Shaping a Minibinder for a MIP18 Family-Like Protein

The target, a MIP18 family-like domain-containing protein from Bacteria candidate phyla: MRTEEEVIEILQMIIDPEVAMDIWTLGLVRKINIIDEKNICFVITYTSQMCPAGPAIQEAIRNEMLNIGFEHATIEVTFDPPWTMPEALKTMMGL

The starting binder, 93 residues long: HKKKKKDKDKDKKREKDKRLAKRLKKLLEHNIKRLIKNIKELKRIERKMKRGGGSKELREEYESVKERIETHIEIIIYLFIAYIKVKKRLAKQ

Here is the predicted structure of the unmutated complex.
């Protein structure tokens, strides 16, 4: 069964083309729920409500989950709370 | 010897900061380029609205591009502050 850490490593390879940063470092992934060996769920957000990269980001997440053995990857998008620059990103940049 | 190890650790931190500064500069350039593109798009939409009045779809496009502009400004501000802090850290060494 895949671990959350293995999933996070994959998410760190998926780039938001509007910002040119990976979706994990940007704080776009709010929840990872590994239900079982075949099923995974995500709660994600975007840097803006009308993100043109949104469909591409979702497709990349689904494809990568299939590549590592999941059969179903569901994605919920939320803007509550709205996206803000994450503290982890500020720390990485020395803020 | 502690003095030698401390010098190696300082060199690693300086090299990390140099790489971080280069990454921040590239990210700034990218996001500024995207901002400029969106500002040009907003002006194009404004001209269309003035000539023929705004359809609902055109007004929605305007608000979408405006939201993306606001987002890029926020990201650029944070990246610039981070860049300046890293440059100041490097200058103190």

The binder lays two helices across the site. The first meets a target loop running from P17 to M21. The second passes the target's T47 to P52 loop, then its W83 and M85, and reaches its methionine-rich tail around M93. All structures and binding effects here are calculated, and none is measured. Each variant is built on the template, the best design so far, and compared with it.

Problem. What follows from H30K/T71F/I81L, which alters both helices?

Solution. It is predicted to weaken binding greatly, and no reliable pose emerges. In the template, binder H30 hydrogen-bonds to the backbone of target P17 and E18, binder T71 to that of target T47, and binder I81 only grazes target L95. Flexible lysine may replace the histidine ring poorly, and phenylalanine may crowd T47.

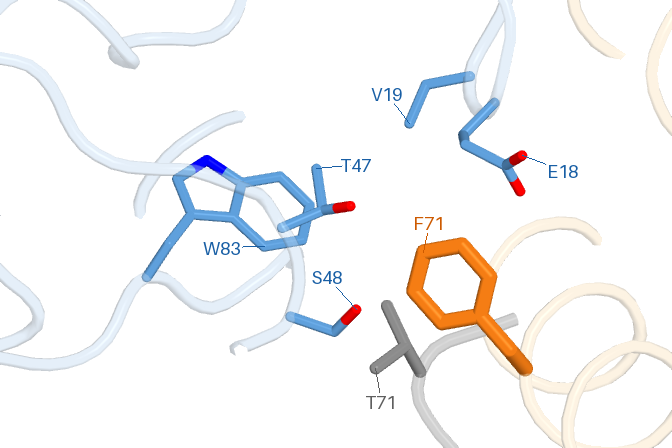
T71F near target T47, S48 and W83, with the old side chain gray, the new one orange and target residues blue. Throughout, dashed lines are the polar contacts of just the one model drawn; the text follows the consensus of the predictions, so the two can differ.

Problem. How does L20R/R34K/I75A/Y78H fare?

Solution. Predicted binding falls sharply, leaving the pose uncertain. On the second helix, binder I75 rests against target V19, W83 and M85, and Y78 against target M85 and K90. Shrinking both plausibly strips cover from a greasy patch, though the first-helix replacements may contribute.

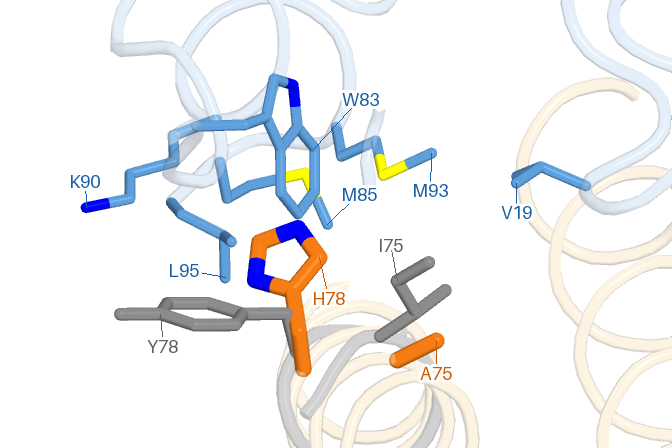
Y78H/I75A, overlaid on the template pose, with target V19, W83, M85 and K90.

Problem. What if those two second-helix positions change alone, as I75N/Y78R?

Solution. This too is predicted to weaken binding greatly, with no dependable pose. Amide and guanidinium groups are costly to bury among nonpolar side chains, and the arginine could also be repelled by target K90.

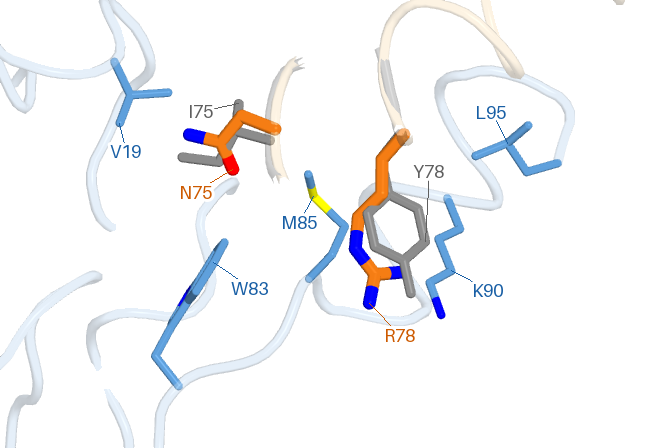
I75N/Y78R, overlaid on the template pose, with target V19, W83, M85 and K90.

Problem. What does L20K/L24V/N31A/R89P do?

Solution. It is predicted to weaken binding. Binder K20 and H72 gain hydrogen bonds to the backbone of target M93 and E18, respectively, and V24 merely brushes the target's tail. But alanine cannot make the bond from binder N31 to the target V19 backbone. That loss may outweigh the gains, and P89, though it has no steady contact, could disturb the end of its helix.

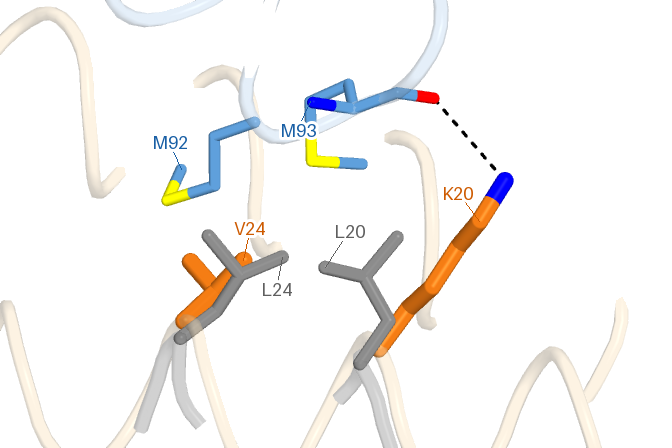
L20K/L24V beside target M92 and M93.

Problem. What comes of R34K/T71V, one replacement in each helix?

Solution. The pair is predicted to strengthen binding and becomes the template. Binder K34 keeps arginine's salt bridge to target E18. V71 gives up threonine's hydrogen bond to the target T47 backbone but still nestles against that residue. Valine has nearly threonine's shape, so fit may matter more here than the hydroxyl, although the two replacements' effects cannot be separated.

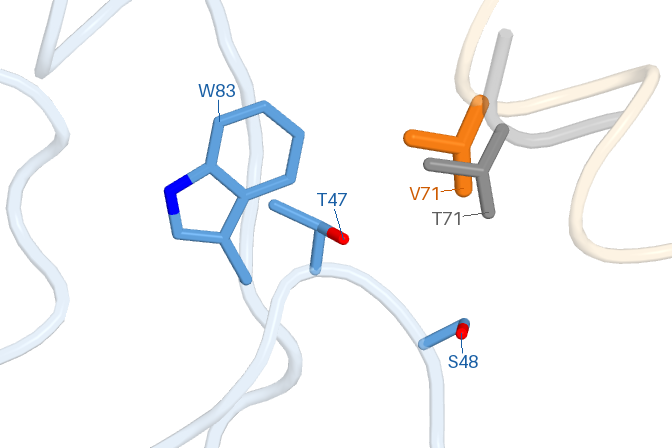
T71V with target T47, S48 and W83.

Problem. Does K2N/L24A/E60K alter the picture?

Solution. Predicted binding is essentially unchanged, and the template stays. Binder positions 2, in the opening loop, and 60, on the second helix, have no lasting target contact before or after. A24 gains only a glancing touch on target M93.

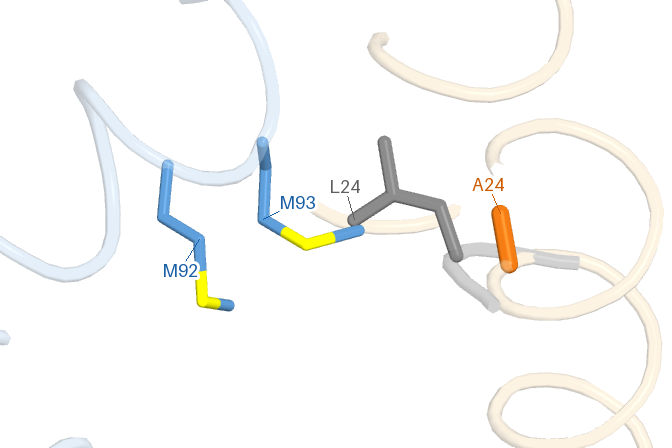
L24A near target M92 and M93.

Problem. How does V71I/E74Q, on the second helix, compare?

Solution. It is predicted to weaken binding. Binder I71 leans on target T47 just as valine does, while position 74 trades a faint contact with target M85 for one with W83. These contacts do not explain the decline; isoleucine may be a little too large, or the lost charge may matter.

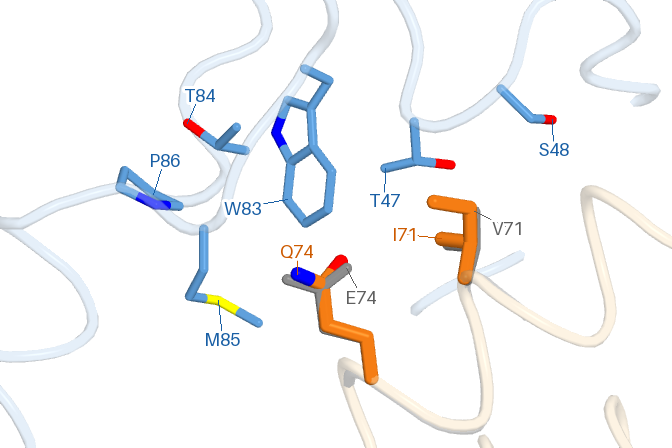
V71I/E74Q with target T47, W83 and M85.

Problem. What is the effect of H30M/E74F/I75E?

Solution. A large loss of binding is predicted, with no credible pose. Methionine cannot reproduce binder H30's hydrogen bonds, and E75 would put a charge against target V19 and W83. Either seems more costly than altering the peripheral position 74.

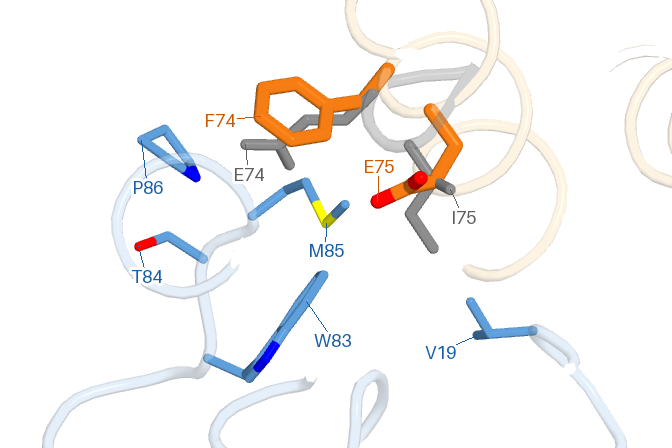
I75E/E74F, overlaid on the template pose, with target V19, W83 and M85.

Problem. And R23Y/L24I/I75N?

Solution. It is predicted to weaken binding severely, and the pose is unresolved. Binder R23 and L24 have no steady hold on the target in this template, so suspicion falls on asparagine at 75, again a polar group facing a hydrophobic patch.

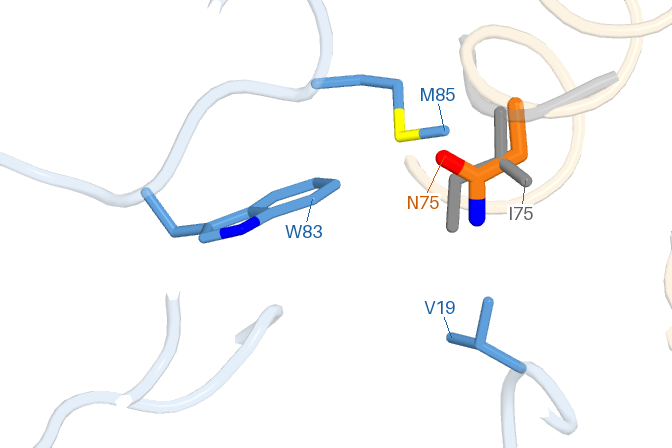
I75N, overlaid on the template pose, with target V19, W83 and M85.

Problem. What happens with L24G/H30N/R68E/A82T?

Solution. Computed binding drops steeply, and no firm pose is found. Asparagine lacks the ring that binder H30 lays on target V19 and A20. On the second helix, R68E reverses a charge beside target P52, and A82T adds a branch against target M93. Glycine may also loosen the first helix, so no single cause stands out.

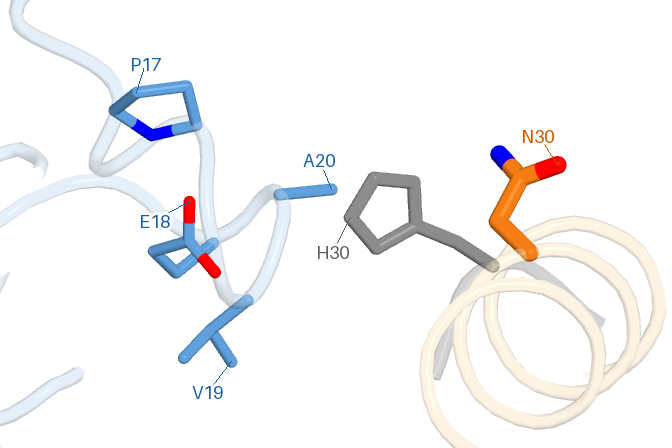
H30N, overlaid on the template pose, with target P17, E18, V19 and A20.

Problem. All three new side chains in H30W/V71A/I75L are hydrophobic. What results?

Solution. The variant is predicted to weaken binding greatly and has no trustworthy pose. Tryptophan may be too bulky for histidine's place on the target loop, alanine too small to reach target T47, and leucine differently shaped from the isoleucine against target W83. Greasiness alone seems insufficient.

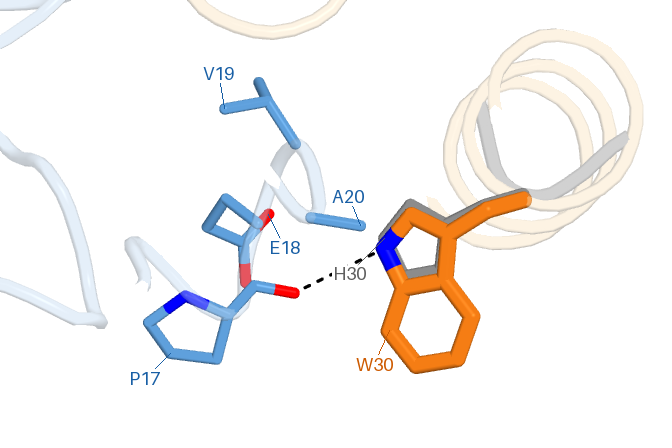
H30W against target P17, E18, V19 and A20.

Problem. What about N31Y/K34L, a turn apart on the first helix?

Solution. Binding is predicted to be far weaker, with the pose in doubt. Leucine cannot form binder K34's salt bridge to target E18, and tyrosine is probably too long to copy N31's bond to the target V19 backbone.

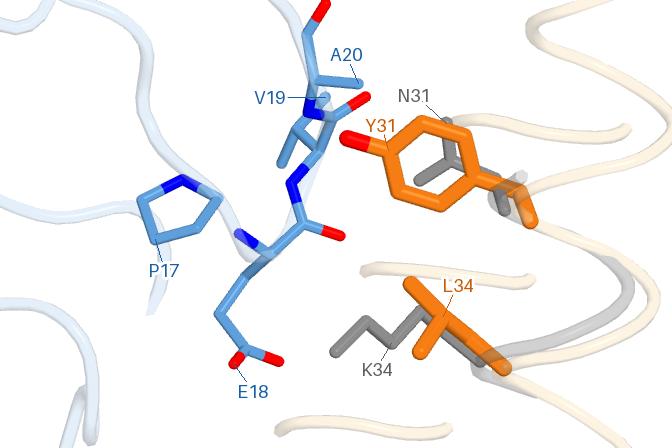
N31Y/K34L, overlaid on the template pose, with target E18 and V19.

Problem. How does K2N/K5D/N38H perform?

Solution. It is predicted to strengthen binding, and all three replacements carry forward. The two in the opening loop still make no steady contact. On the first helix, binder H38 hydrogen-bonds to target E18, which asparagine did not engage. Binder R68 now forms a salt bridge with E18 and a hydrogen bond to target T47, while binder E67 loses its bond to the target Q49 backbone. The richer network around E18 is the likeliest source of the gain.

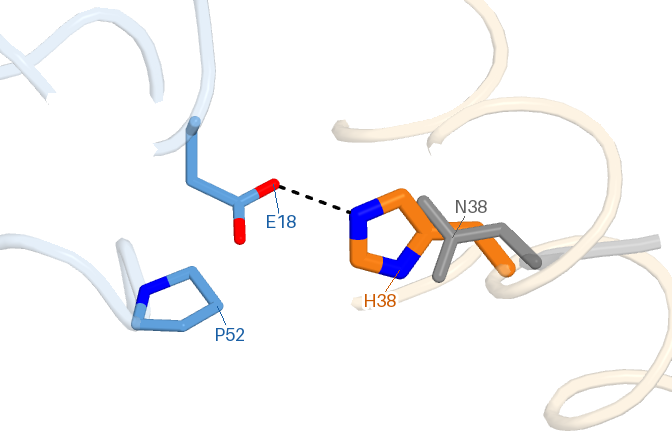
N38H with target E18 and P52.

Problem. What does H30F/A82M bring?

Solution. It is predicted to weaken binding. Binder F30 still covers target V19 and A20, but lacks the ring nitrogens to bond with the loop's backbone. M82 contacts target L95 where alanine met M93, and binder H72 loses a hydrogen bond that it makes to target E18 in this template. A ring at 30 apparently preserves the packing, while the polar bonds add something more.

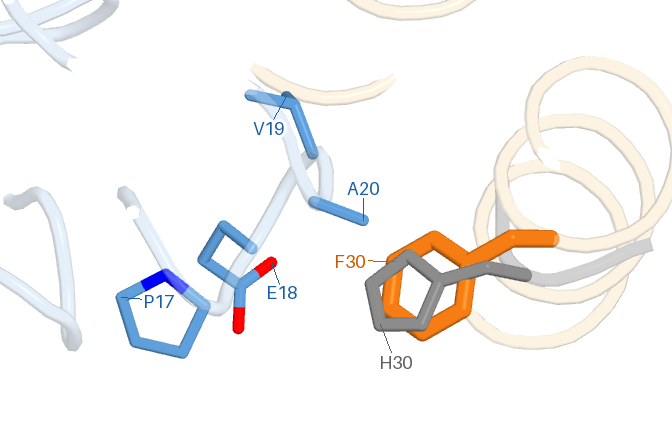
H30F against target P17, E18, V19 and A20.

Problem. What is the outcome of D7G/Y78I/L79F/I81Q?

Solution. This set is predicted to strengthen binding and becomes the template. Binder L79 has no steady contact in the preceding template, whereas F79 reaches both target M21 and M93, and flexible methionines suit an aromatic ring. I78 retains the contact with target M85, Q81 skims target L95, and G7 stays clear. Binder L24 also settles on target M93, and R68 on target S48 and C51. F79 is the most plausible contributor, though it is not tested alone.

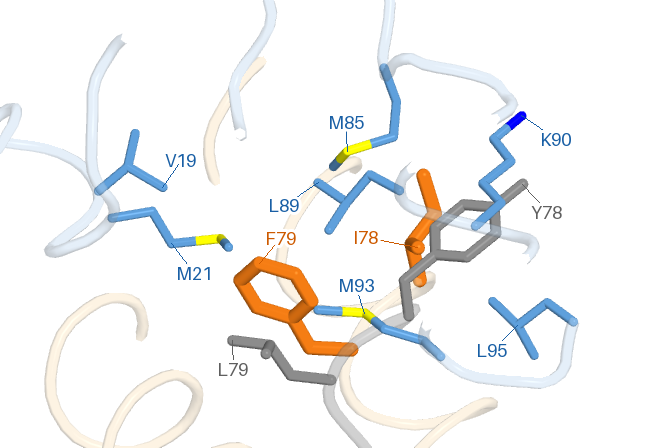
Y78I/L79F among target M21, M85 and M93.

Problem. Where does N31L/K34R/H38A/I75L lead?

Solution. It is predicted to weaken binding greatly. Binder R34 keeps the salt bridge to target E18, L75 still covers target V19 and W83 and adds M85, and I78 gains target L95. However, L31 loses the bond to the target V19 backbone and A38 the bond to E18. Binder R68 also lets go of its salt bridge to E18 and its bonds to target T47 and S48. Extra packing seemingly cannot repay the lost polar network.

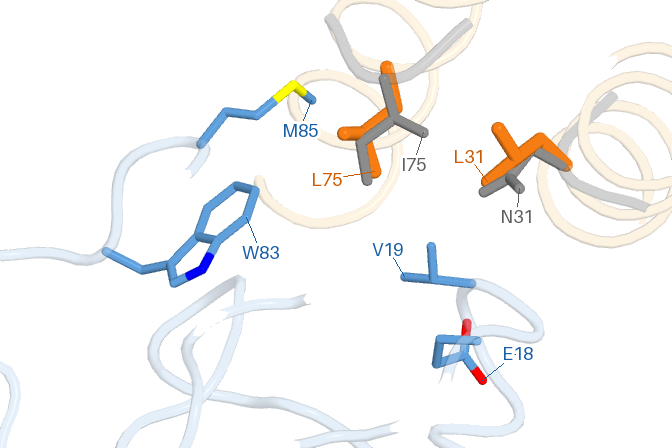
I75L/N31L with target E18, V19, W83 and M85.

Problem. How does R23S/N31H/E67L/F79R turn out?

Solution. Much weaker binding is predicted, without a convincing pose. Arginine at binder position 79 would bring charge between target M21 and M93, and histidine at 31 may miss the target V19 backbone. The contacts of binder E67 with target S48 and, faintly, of R23 with target M21 and D22 are also at stake.

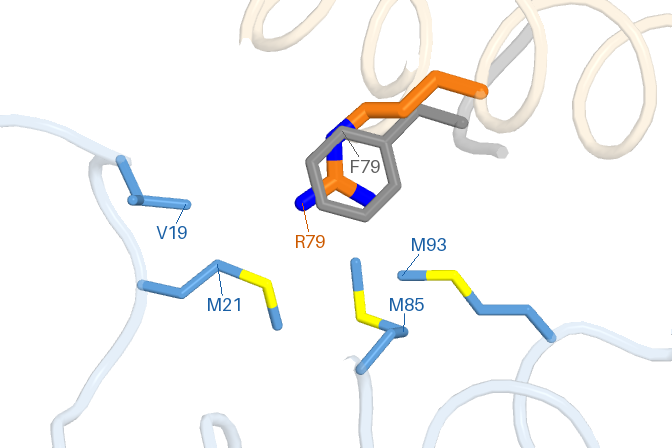
F79R, overlaid on the template pose, with target M21 and M93.

Problem. What does L27T/V71Q/I75M do?

Solution. It is predicted to weaken binding heavily, leaving no well-defined pose. Threonine is shorter and more polar than binder L27, which lies on target A20 and M21. Glutamine and methionine replace compact, branched side chains against target T47, V19 and W83 with floppier ones that may fit less snugly.

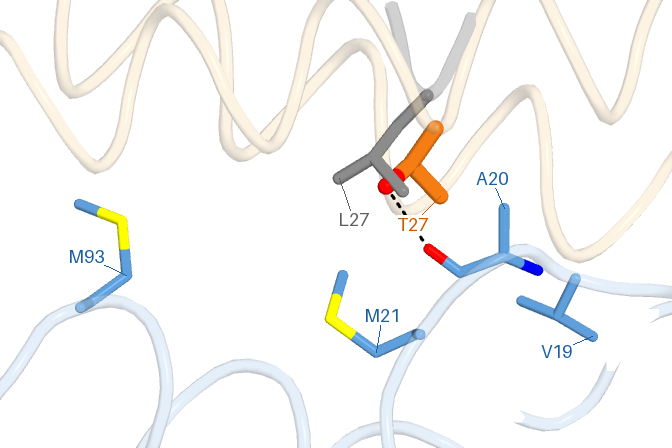
L27T beside target A20 and M21.

The best design overall carries K2N/K5D/D7G/R34K/N38H/T71V/Y78I/L79F/I81Q and is predicted to bind far more strongly than the start, with a confidently modelled interface.

Its sequence: HNKKDKGKDKDKKREKDKRLAKRLKKLLEHNIKKLIKHIKELKRIERKMKRGGGSKELREEYESVKERIEVHIEIIIIFFQAYIKVKKRLAKQ

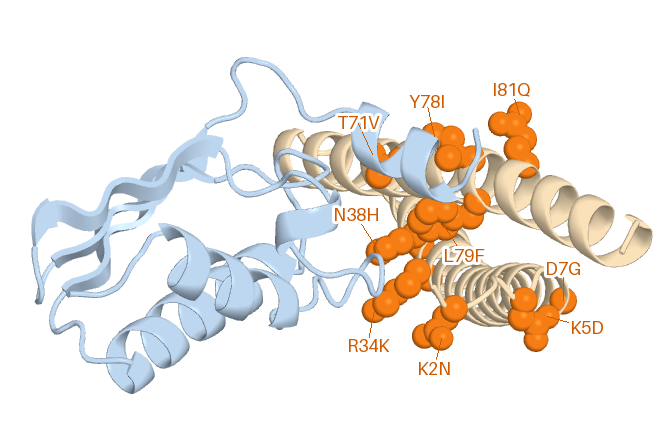
The whole final complex, with the target pale blue, the binder pale orange and side chains that differ from the start as orange spheres.

The predictions favor a polar grip on the target's P17 to A20 loop. Binder H30 and N31 bond to its backbone, while binder K34, H38, R68 and H72 surround target E18, with R68 also tying in target T47 and S48.

Alongside that grip, they favor well-fitted nonpolar side chains: leucine at binder position 27 for target A20 and M21, valine at 71 for target T47, isoleucine at 75 for target V19 and W83, isoleucine at 78 for target M85, and phenylalanine at 79 for target M21 and M93. Binder L24, A82 and K85 hold the target's tail.

They disfavor polar or charged groups at binder positions 75 and 79, size changes at 71, and giving up the hydrogen bonds at 30, 31 and 38 or the positive charge at 34. Because the replacements all come in groups, each of these preferences remains an inference.